# Designing an antibody against a DUF5666 domain-containing protein

The target is a DUF5666 domain-containing protein. Its site consists mostly of loops rich in charged residues, glycine and proline, beside a few strand positions.

Target sequence: MNLSRRILPVMLLLPAAAMAQQPARRGPNGGPVVTADGHPIELVLSGTTLTLFVSEENGRPMSSARANGRVTVQAAGQTATVTLAPAEPNRLVGTLAAPLAPGARVVFTGTLSDGHRVTARYVVE

Starting antibody Fv: VH: DVQLQESGPGLVKPSQSLSLTCTVTGYSITSGFAWNWIRQFPGNKLEWMGYISLSGSTYYNPSLKSRISITRDTSKNQFFLQLNSVTTEDTATYYCAINVFDEEYWGQGTLVTVSA VL: DIVLTQSPTIMSVSPGEKVTLTCSASSSNIGAQIYWYQQKPGSSPKVWIYSTSNLASGVPARFSGSGSGTSYSLTISSMEAEDAASYFCLQDYARIETFGGGTKLELK

Modelled complex:
């Protein structure tokens, strides 16, 4: 548990799998990485394009060919859902209605190509 | 830059345990995803032995599962191999390696001879 | 258990010739990925091709990888002296990694 600014994540304390204990880590494409059920997943935002890069537990690229899912975006009190499409070799890609501002929340839910159902949560910096 | 260095005894007697250390410099091992041990036999065949993941889960080659243990000490930036009940068939060059997404960093290897 | 077979064990090739190295899996695994490693004498293996067809950083464009199912290959469009090395395929599936037996590529 991070002790700096420790009052911020009180509500994050805990679902069994979640967490606040993971430091922000940058992936090879410059975006934040969240590990979901052992799978590192990197979020990259470029204009209105949202890309998730999915990895095996060992960090190697994981095929997205049979993966599916969606993101739910919460910004300025509004919520939108975007369906993701697989793109080679290890991406899930979606199109947003508008670029996301810092502080927006992104929640991915989906099934990876190995059949694992995962959830990953991000806050846009 | 990133360097991995294997260390440990170069000679081990049959029925004893082989213990190796991988020391990593220029990179925090907590930035990787898998910390692997691989060996190369005389005749150049490679065998993946196993890894410990970022979560601390271990995955071993089934041929070694009863004899192998991989552990780490993140405060020392090191990870370790223990192989029990060795025979002369365990004579090999032992490598450590770290996976970081599509990148892999390997040590130079250390020869371990198992001989009476 | 998966067995990866690389044939031939040794291949001698003249400069400028096309090289094709093969890696055959004993069965097809859904979602499996093939990696290729180059190893020169006295050095550790290096990732050369990842995820079947992607060149690792610094690998010359004369290299390519392809394949699916149980049949995979590494191709060198025009053999160079520096390409003489041993080449290993690896399958990464279900958290278990399996190496092929290797092909030693020699310059003639």
């Amino acid at each position: 548990m991070n002790l700096s600014r420790r009052i911020l994540p009180v509500m994050l304390l805990l679902p069994a799998a979640a967490m606040a204990q993971q430091p922000a880590r940058r992936g090879p494409n410059g975006g934040p990485v969240v590990t979901a059920d052992g799978h590192p997943i990197e979020l990259v935002l470029s204009g209105t394009t949202l890309t998730l890069f999915v990895s095996e537990e060992n960090g190697r690229p994981m095929s997205s060919a049979r993966a599916n899912g969606r993101v739910t975006v919460q910004a300025a009190g509004q919520t939108a859902t975007v369906t993701l499409a697989p793109a080679e070799p290890n991406r899930l890609v979606g199109t947003l209605a508008a670029p996301l501002a810092p502080g927006a929340r992104v929640v991915f839910t989906g099934t990876l190509s190995d059949g694992h159902r995962v959830t990953a949560r991000y806050v846009v910096e | 830059d990133v360097q991995l260095q294997e260390s440990g005894p170069g000679l081990v007697k049959p029925s004893q345990s082989l213990s190796l250390t991988c020391t990593v410099t220029g990179y925090s091992i907590t930035s990787g995803f898998a910390w692997n041990w691989i060996r190369q036999f005389p005749g150049n065949k490679l065998e993946w032995m196993g890894y410990i993941s970022l979560s601390g889960s271990t995955y071993y080659n089934p041929s070694l599962k009863s004899r192998i243990s991989i552990t780490r000490d993140t405060s020392k930036n090191q990870f370790f191999l223990q192989l029990n009940s060795v025979t002369t068939e365990d004579t090999a060059t032992y490598y450590c390696a770290i996976n970081v997404f599509d990148e892999e960093y390997w040590g130079q290897g250390t020869l371990v001879t198992v001989s009476a | 258990d998966i067995v990866l077979t690389q044939s031939p064990t040794i291949m001698s090739v003249s400069p400028g010739e096309k090289v094709t190295l093969t890696c055959s899996a004993s069965s097809s695994n859904i979602g499996a990925q093939i990696y290729w490693y180059q190893q020169k004498p006295g050095s550790s293996p290096k990732v050369w091709i990842y995820s079947t067809s992607n060149l690792a950083s610094g690998v010359p464009a004369r290299f390519s990888g392809s394949g699916s199912g149980t049949s995979y290959s590494l191709t060198i469009s025009s053999m160079e002296a520096e390409d003489a090395a041993s080449y290993f395929c690896l399958q990464d599936y279900a958290r278990i990694e399996t190496f092929g037996g290797g092909t030693k590529l020699e310059l003639k």

Antibody residues are marked HC (heavy chain) or LC (light chain), and unmarked residues are the target's. Numbering is sequential along each chain. Every structure is modelled, and every binding outcome is predicted rather than measured. Each step changes the parent, the best design so far.

## Step 1

Problem: HC serine 31, whose backbone hydrogen-bonds to Arg25, goes to glutamine. LC arginine 95, salt-bridged to Glu57, goes to histidine. Should I expect this to boost binding?

Solution: No, expect about the same, so the parent stays. HC Gln31 keeps the backbone bond, and LC His95 rests against Glu57. The salt bridge appears dispensable.

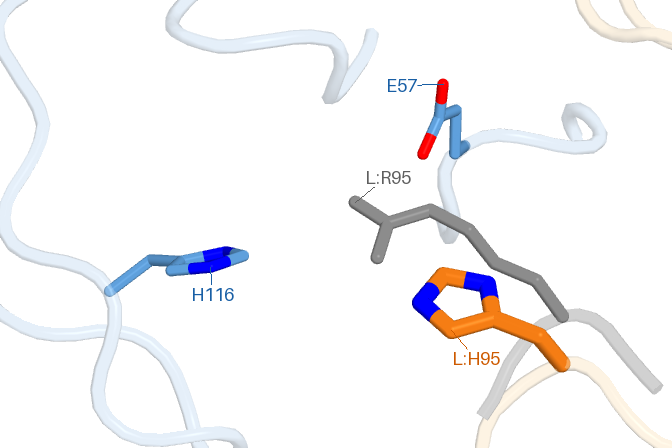
LC arginine 95 to histidine near Glu57 and His116, with the old side chain gray, the new orange and target residues blue. Here and below, any dashes link polar atoms that lie close in one sampled model; the text counts only contacts that most of the models share.

## Step 2

Problem: LC isoleucine 30, against Arg66, and LC tyrosine 35, against Arg60, both go to aspartate. True or false: this would cost predicted binding.

Solution: True, the predicted loss is large. The model finds no reliable pose, so contacts cannot explain it.

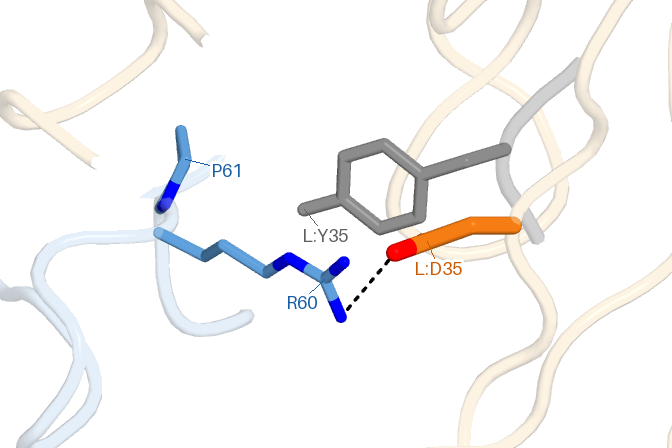
LC tyrosine 35 to aspartate, with Arg60 and Pro61.

## Step 3

Problem: HC phenylalanine 101, covering Gly27, Pro28, Val33 and Pro40, goes to glutamine. LC tyrosine 35, against Arg60, goes to glutamate. Would I regret ordering this?

Solution: Probably; predicted binding gets far worse, again without a dependable pose. Glutamine may suit the nonpolar patch poorly, and another acid may crowd those already around Arg60.

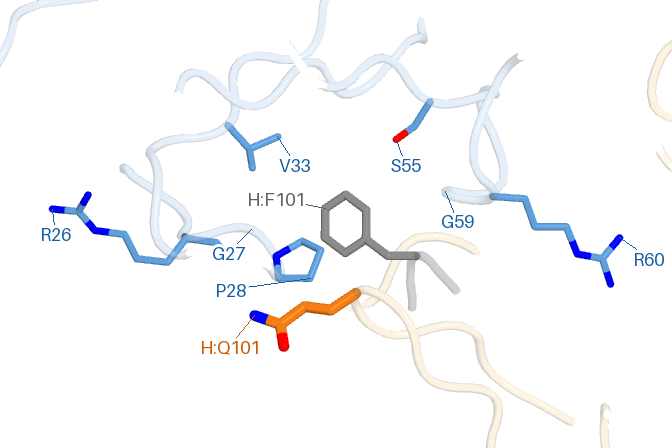
HC phenylalanine 101 to glutamine, overlaid on the parent's pose, with Gly27, Pro28 and Val33.

## Step 4

Problem: HC phenylalanine 33, touching Arg25, Pro40, Asn58 and Gly59, goes to tyrosine. LC alanine 32, without steady contact, goes to threonine, and LC glutamine 33, grazing Ser63, to tyrosine. Should I expect a boost?

Solution: Yes, a large boost is predicted, and all three changes carry forward. HC Tyr33 keeps the same neighbours. LC Thr32 meets Pro61, Met62, Ser63 and Pro89. LC Tyr33 lies along Glu56, Met62 and Ser63, hydrogen-bonding to Glu56 and the Ser63 backbone. This wider footprint plausibly explains the gain, though no change is isolated.

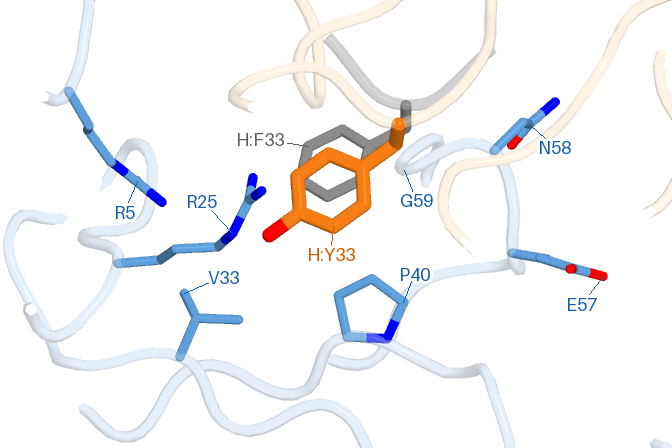
HC phenylalanine 33 to tyrosine, with Arg25, Pro40, Asn58 and Gly59.

## Step 5

Problem: HC serine 31, backbone-bonded to Arg25, goes to asparagine. HC aspartate 102, brushing Pro28, goes to tyrosine. True or false: this would cost predicted binding.

Solution: False; it gains predicted binding and becomes the parent. HC Asn31 only grazes Arg25, while HC Tyr102 packs against Pro28 and Pro61. Aromatic faces suit proline rings, which may explain the pair's advantage.

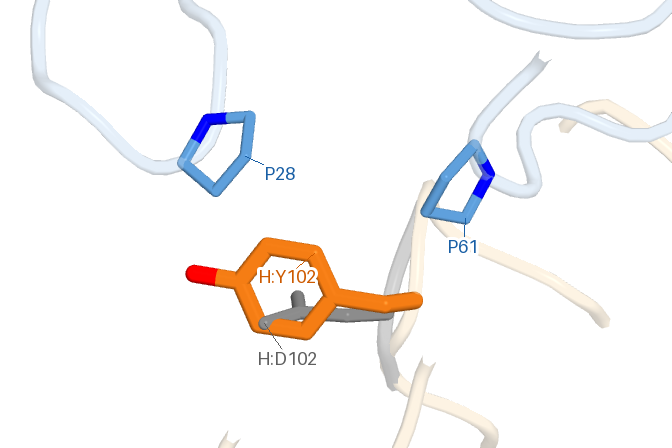
HC aspartate 102 to tyrosine, with Pro28 and Pro61.

## Step 6

Problem: HC glycine 32, grazing Arg25, goes to asparagine. HC tyrosine 33, against Arg25, Pro40, Asn58 and Gly59, goes to proline. Is this an order I'd regret?

Solution: Probably; predicted binding worsens. HC Asn32 makes no lasting contact, HC Pro33 keeps only Asn58 and Gly59, and HC Thr30 loses its backbone bond to Arg25. These losses seemingly outweigh HC Tyr102's new contacts with Arg60 and Asn90.

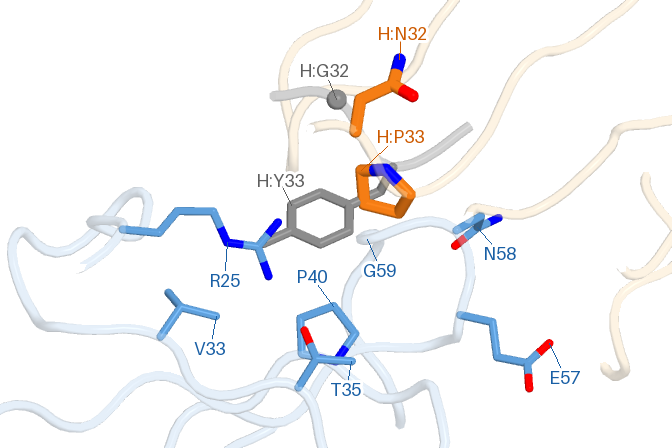
HC tyrosine 33 to proline and HC glycine 32 to asparagine, with Arg25, Pro40 and Asn58.

## Step 7

Problem: HC asparagine 31, brushing Arg25, and LC serine 51, against Pro89, both go to glutamate. Should I expect stronger binding?

Solution: No, expect a steep decline. HC Glu31 bonds to Arg25 through its backbone, but LC Glu51 shifts onto Pro61, and LC Tyr33 loses its packing against Met62 and Ser63. A charge beside the prolines may unsettle the light chain's fit.

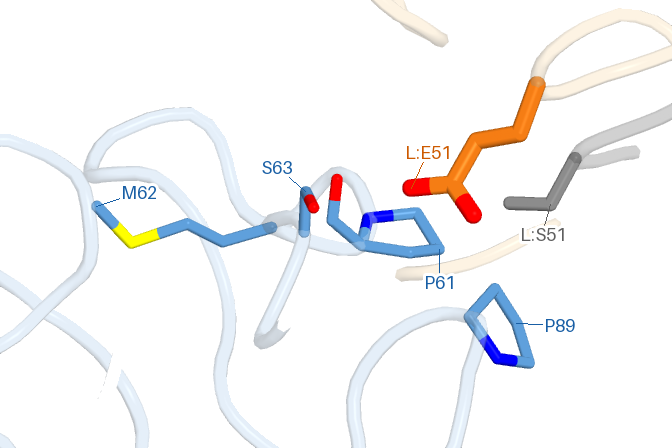
LC serine 51 to glutamate, with Pro61, Met62, Ser63 and Pro89.

## Step 8

Problem: HC tyrosine 102, against Pro28 and Pro61, returns to aspartate. LC tyrosine 33, holding Glu56, Met62 and Ser63, goes to asparagine. True or false: predicted binding would suffer.

Solution: True, much predicted binding is lost. HC Asp102 keeps only Pro61, and LC Asn33 scarcely reaches Glu56 and Pro61. Short polar side chains probably cannot replace the rings' broad surfaces.

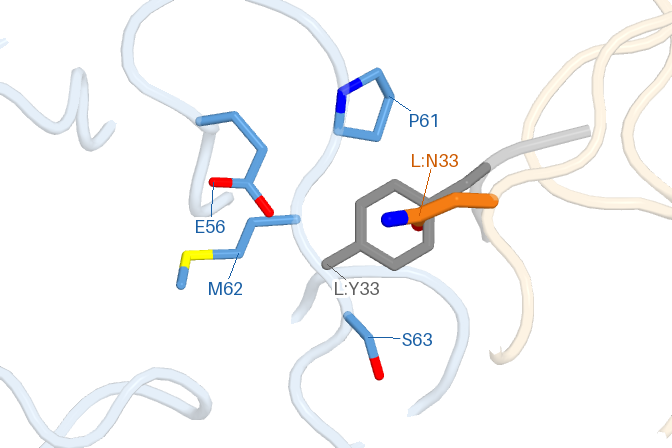
LC tyrosine 33 to asparagine, with Glu56, Pro61, Met62 and Ser63.

## Step 9

Problem: HC tyrosine 51, against Asn58, goes to aspartate. LC tyrosine 35, against Arg60, goes to arginine. Would I regret ordering this?

Solution: Not really; predicted binding is about unchanged, and the parent stays. HC Asp51 grazes Asn58, while LC Arg35 packs against Arg60 despite their like charges. New contacts from LC Arg95 to Glu57 and Asn58 may offset losses, including HC Ser53's hold on Glu57.

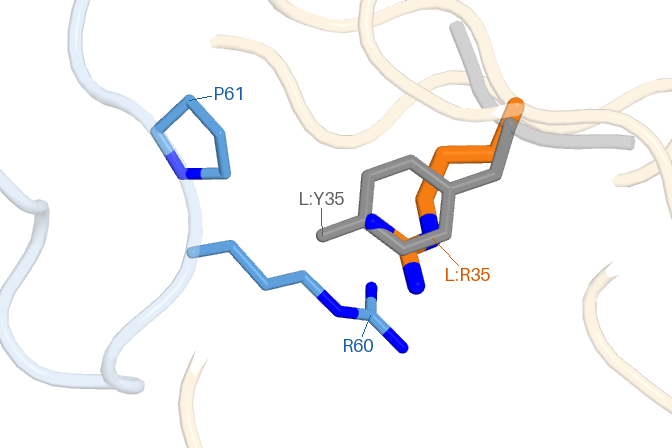
LC tyrosine 35 to arginine, with Arg60 and Pro61.

## Step 10

Problem: HC glycine 32, brushing Arg25, goes to isoleucine. HC tyrosine 33, touching Arg25, Pro40, Asn58 and Gly59, goes to proline. Should I expect a boost?

Solution: No, expect a large decline. HC Ile32 finds no steady partner, HC Pro33 misses Arg25 and Pro40, and HC Thr30 again releases Arg25. Proline may distort the loop, but these contacts do not explain why the drop exceeds step 6's.

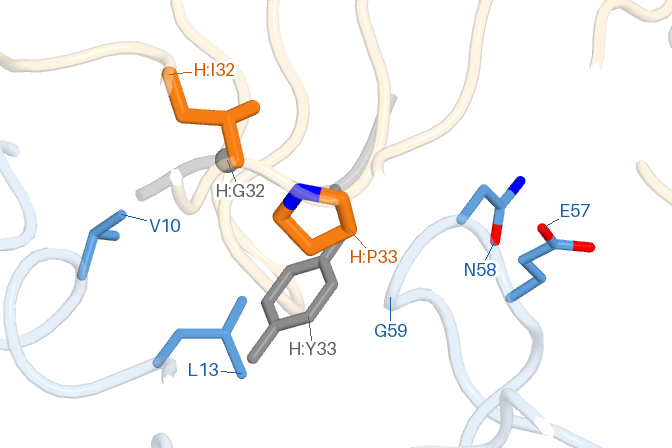
HC tyrosine 33 to proline and HC glycine 32 to isoleucine, the parent overlaid on the new pose, with Glu57, Asn58 and Gly59.

## Step 11

Problem: HC tyrosine 51, against Asn58, goes to glutamine. LC threonine 32, touching Pro61, Met62, Ser63 and Pro89 and bonded to Pro89's backbone, goes to tyrosine. True or false: this would cost predicted binding.

Solution: True, predicted binding falls. HC Gln51 grazes Asn58. LC Tyr32 keeps the threonine's contacts, but LC Tyr33 and LC Ser51 lose packing, suggesting that the bulky ring displaces its neighbours.

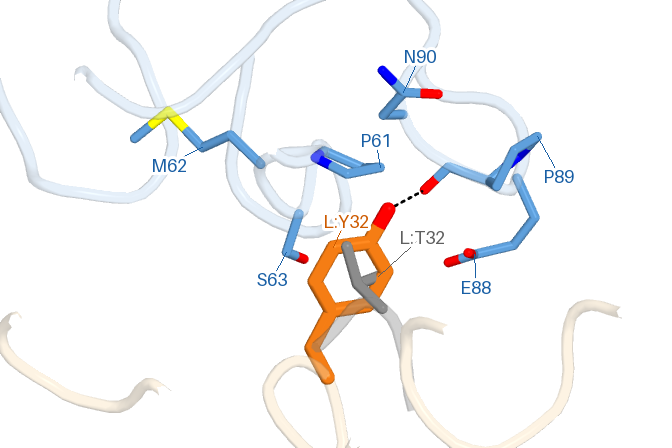
LC threonine 32 to tyrosine, with Pro61, Met62, Ser63 and Pro89.

## Step 12

Problem: HC glutamate 104, salt-bridged to Arg60, goes to proline. LC tyrosine 33, hydrogen-bonded to Glu56 and Ser63, goes to phenylalanine. Is this an order I'd regret?

Solution: Probably; modelled binding weakens. HC Pro104 has no steady contact, and LC Phe33 lies against Pro61, Met62, Ser63 and Pro89 without hydrogen bonds. The missing charge, the missing hydroxyl or both could be responsible.

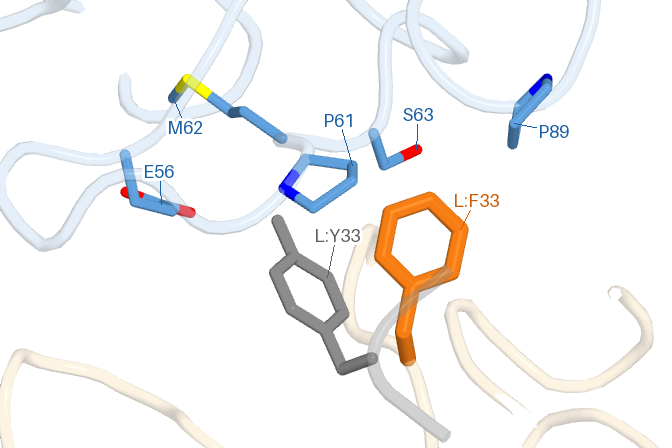
LC tyrosine 33 to phenylalanine, with Glu56, Met62 and Ser63.

## Step 13

Problem: HC asparagine 31 goes to serine and HC glycine 32 to alanine; both old residues skim Arg25. Should I expect better binding?

Solution: No, expect little change, so the parent stays. HC Ala32 still skims Arg25, and HC Ser31 gains a backbone bond to it as HC Thr30 loses one, apparently an even trade.

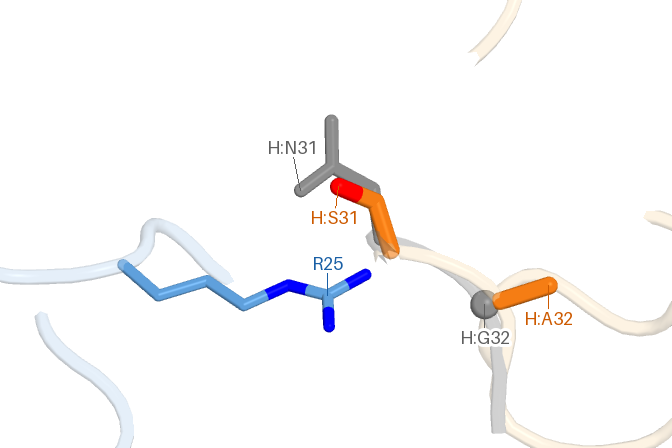
HC asparagine 31 to serine and HC glycine 32 to alanine, with Arg25.

## Step 14

Problem: HC phenylalanine 101, against Gly27, Pro28, Val33 and Gly59, goes to tryptophan. HC glutamate 104, paired with Arg60, goes to aspartate. True or false: predicted binding would suffer.

Solution: False; predicted binding improves, and both changes are kept. HC Trp101 adds Pro40 and a hydrogen bond to Arg26's backbone, HC Asp104 retains the salt bridge, and HC Tyr102 bonds to Asn90. The larger ring and its NH donor plausibly help, though the shorter acid may contribute.

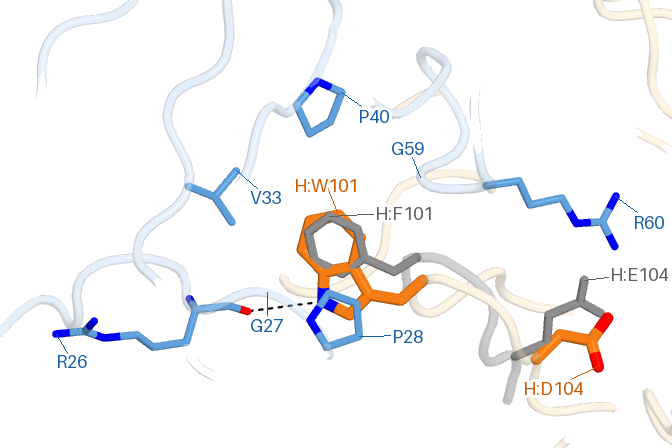
HC phenylalanine 101 to tryptophan and HC glutamate 104 to aspartate, with Arg26, Pro28, Pro40 and Arg60.

## Step 15

Problem: LC aspartate 92, hydrogen-bonded to Asn58 and salt-bridged to Arg60, goes to serine. LC tyrosine 93, without steady contact, goes to lysine. Would I regret ordering this?

Solution: Probably; predicted binding drops. LC Ser92 merely brushes Arg60, LC Lys93 stays unengaged, and HC Asp104 loses its salt bridge too. The acids around Arg60 may work as a network.

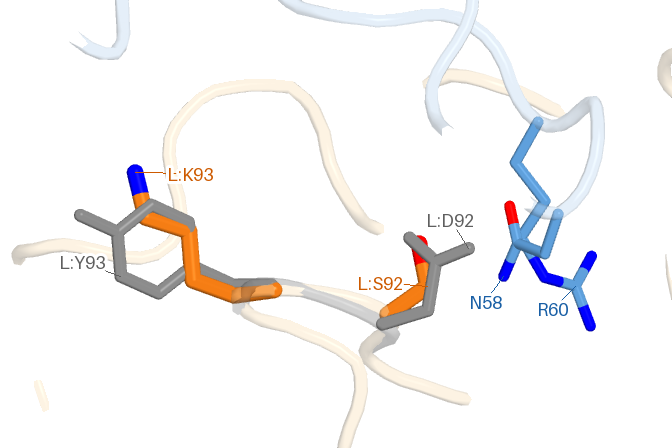
LC aspartate 92 to serine and LC tyrosine 93 to lysine, with Asn58 and Arg60.

## What this target wants

The best design comes from step 14 and is predicted to bind far better than the start. It carries HC Asn31, HC Tyr33, HC Trp101, HC Tyr102, HC Asp104, LC Thr32 and LC Tyr33.

Final sequence: VH: DVQLQESGPGLVKPSQSLSLTCTVTGYSITNGYAWNWIRQFPGNKLEWMGYISLSGSTYYNPSLKSRISITRDTSKNQFFLQLNSVTTEDTATYYCAINVWYEDYWGQGTLVTVSA VL: DIVLTQSPTIMSVSPGEKVTLTCSASSSNIGTYIYWYQQKPGSSPKVWIYSTSNLASGVPARFSGSGSGTSYSLTISSMEAEDAASYFCLQDYARIETFGGGTKLELK

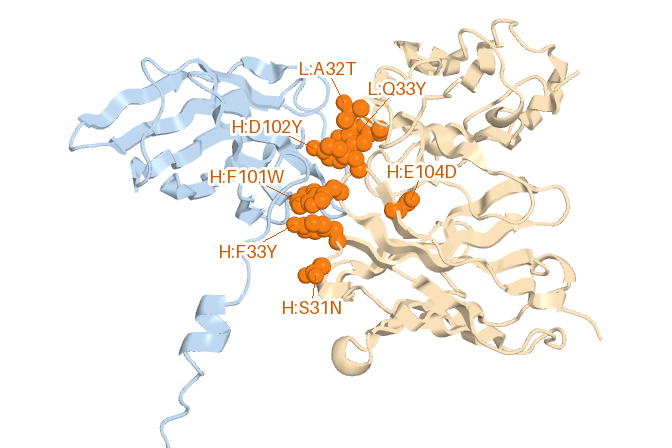
The final complex, target pale blue and binder pale orange, with side chains that differ from the start as orange spheres.

The predictions favor aromatic rings on this proline-rich surface: HC Tyr33 against Arg25 and Pro40, HC Trp101 over Pro28 and Val33, and HC Tyr102 against Pro28 and Pro61. They also favor compact LC Thr32 beside LC Tyr33, which hydrogen-bonds to Glu56 and Ser63. Acids at HC 104, LC 92 and the unvaried LC 97 hold Arg60, while HC 31 appears tolerant.

They disfavor proline at HC 33, acids at LC 35 or LC 51, bulk at LC 32, small polar replacements for the favored rings, and removing Arg60's acidic partners. Because changes always come in groups, each single-position preference remains an inference.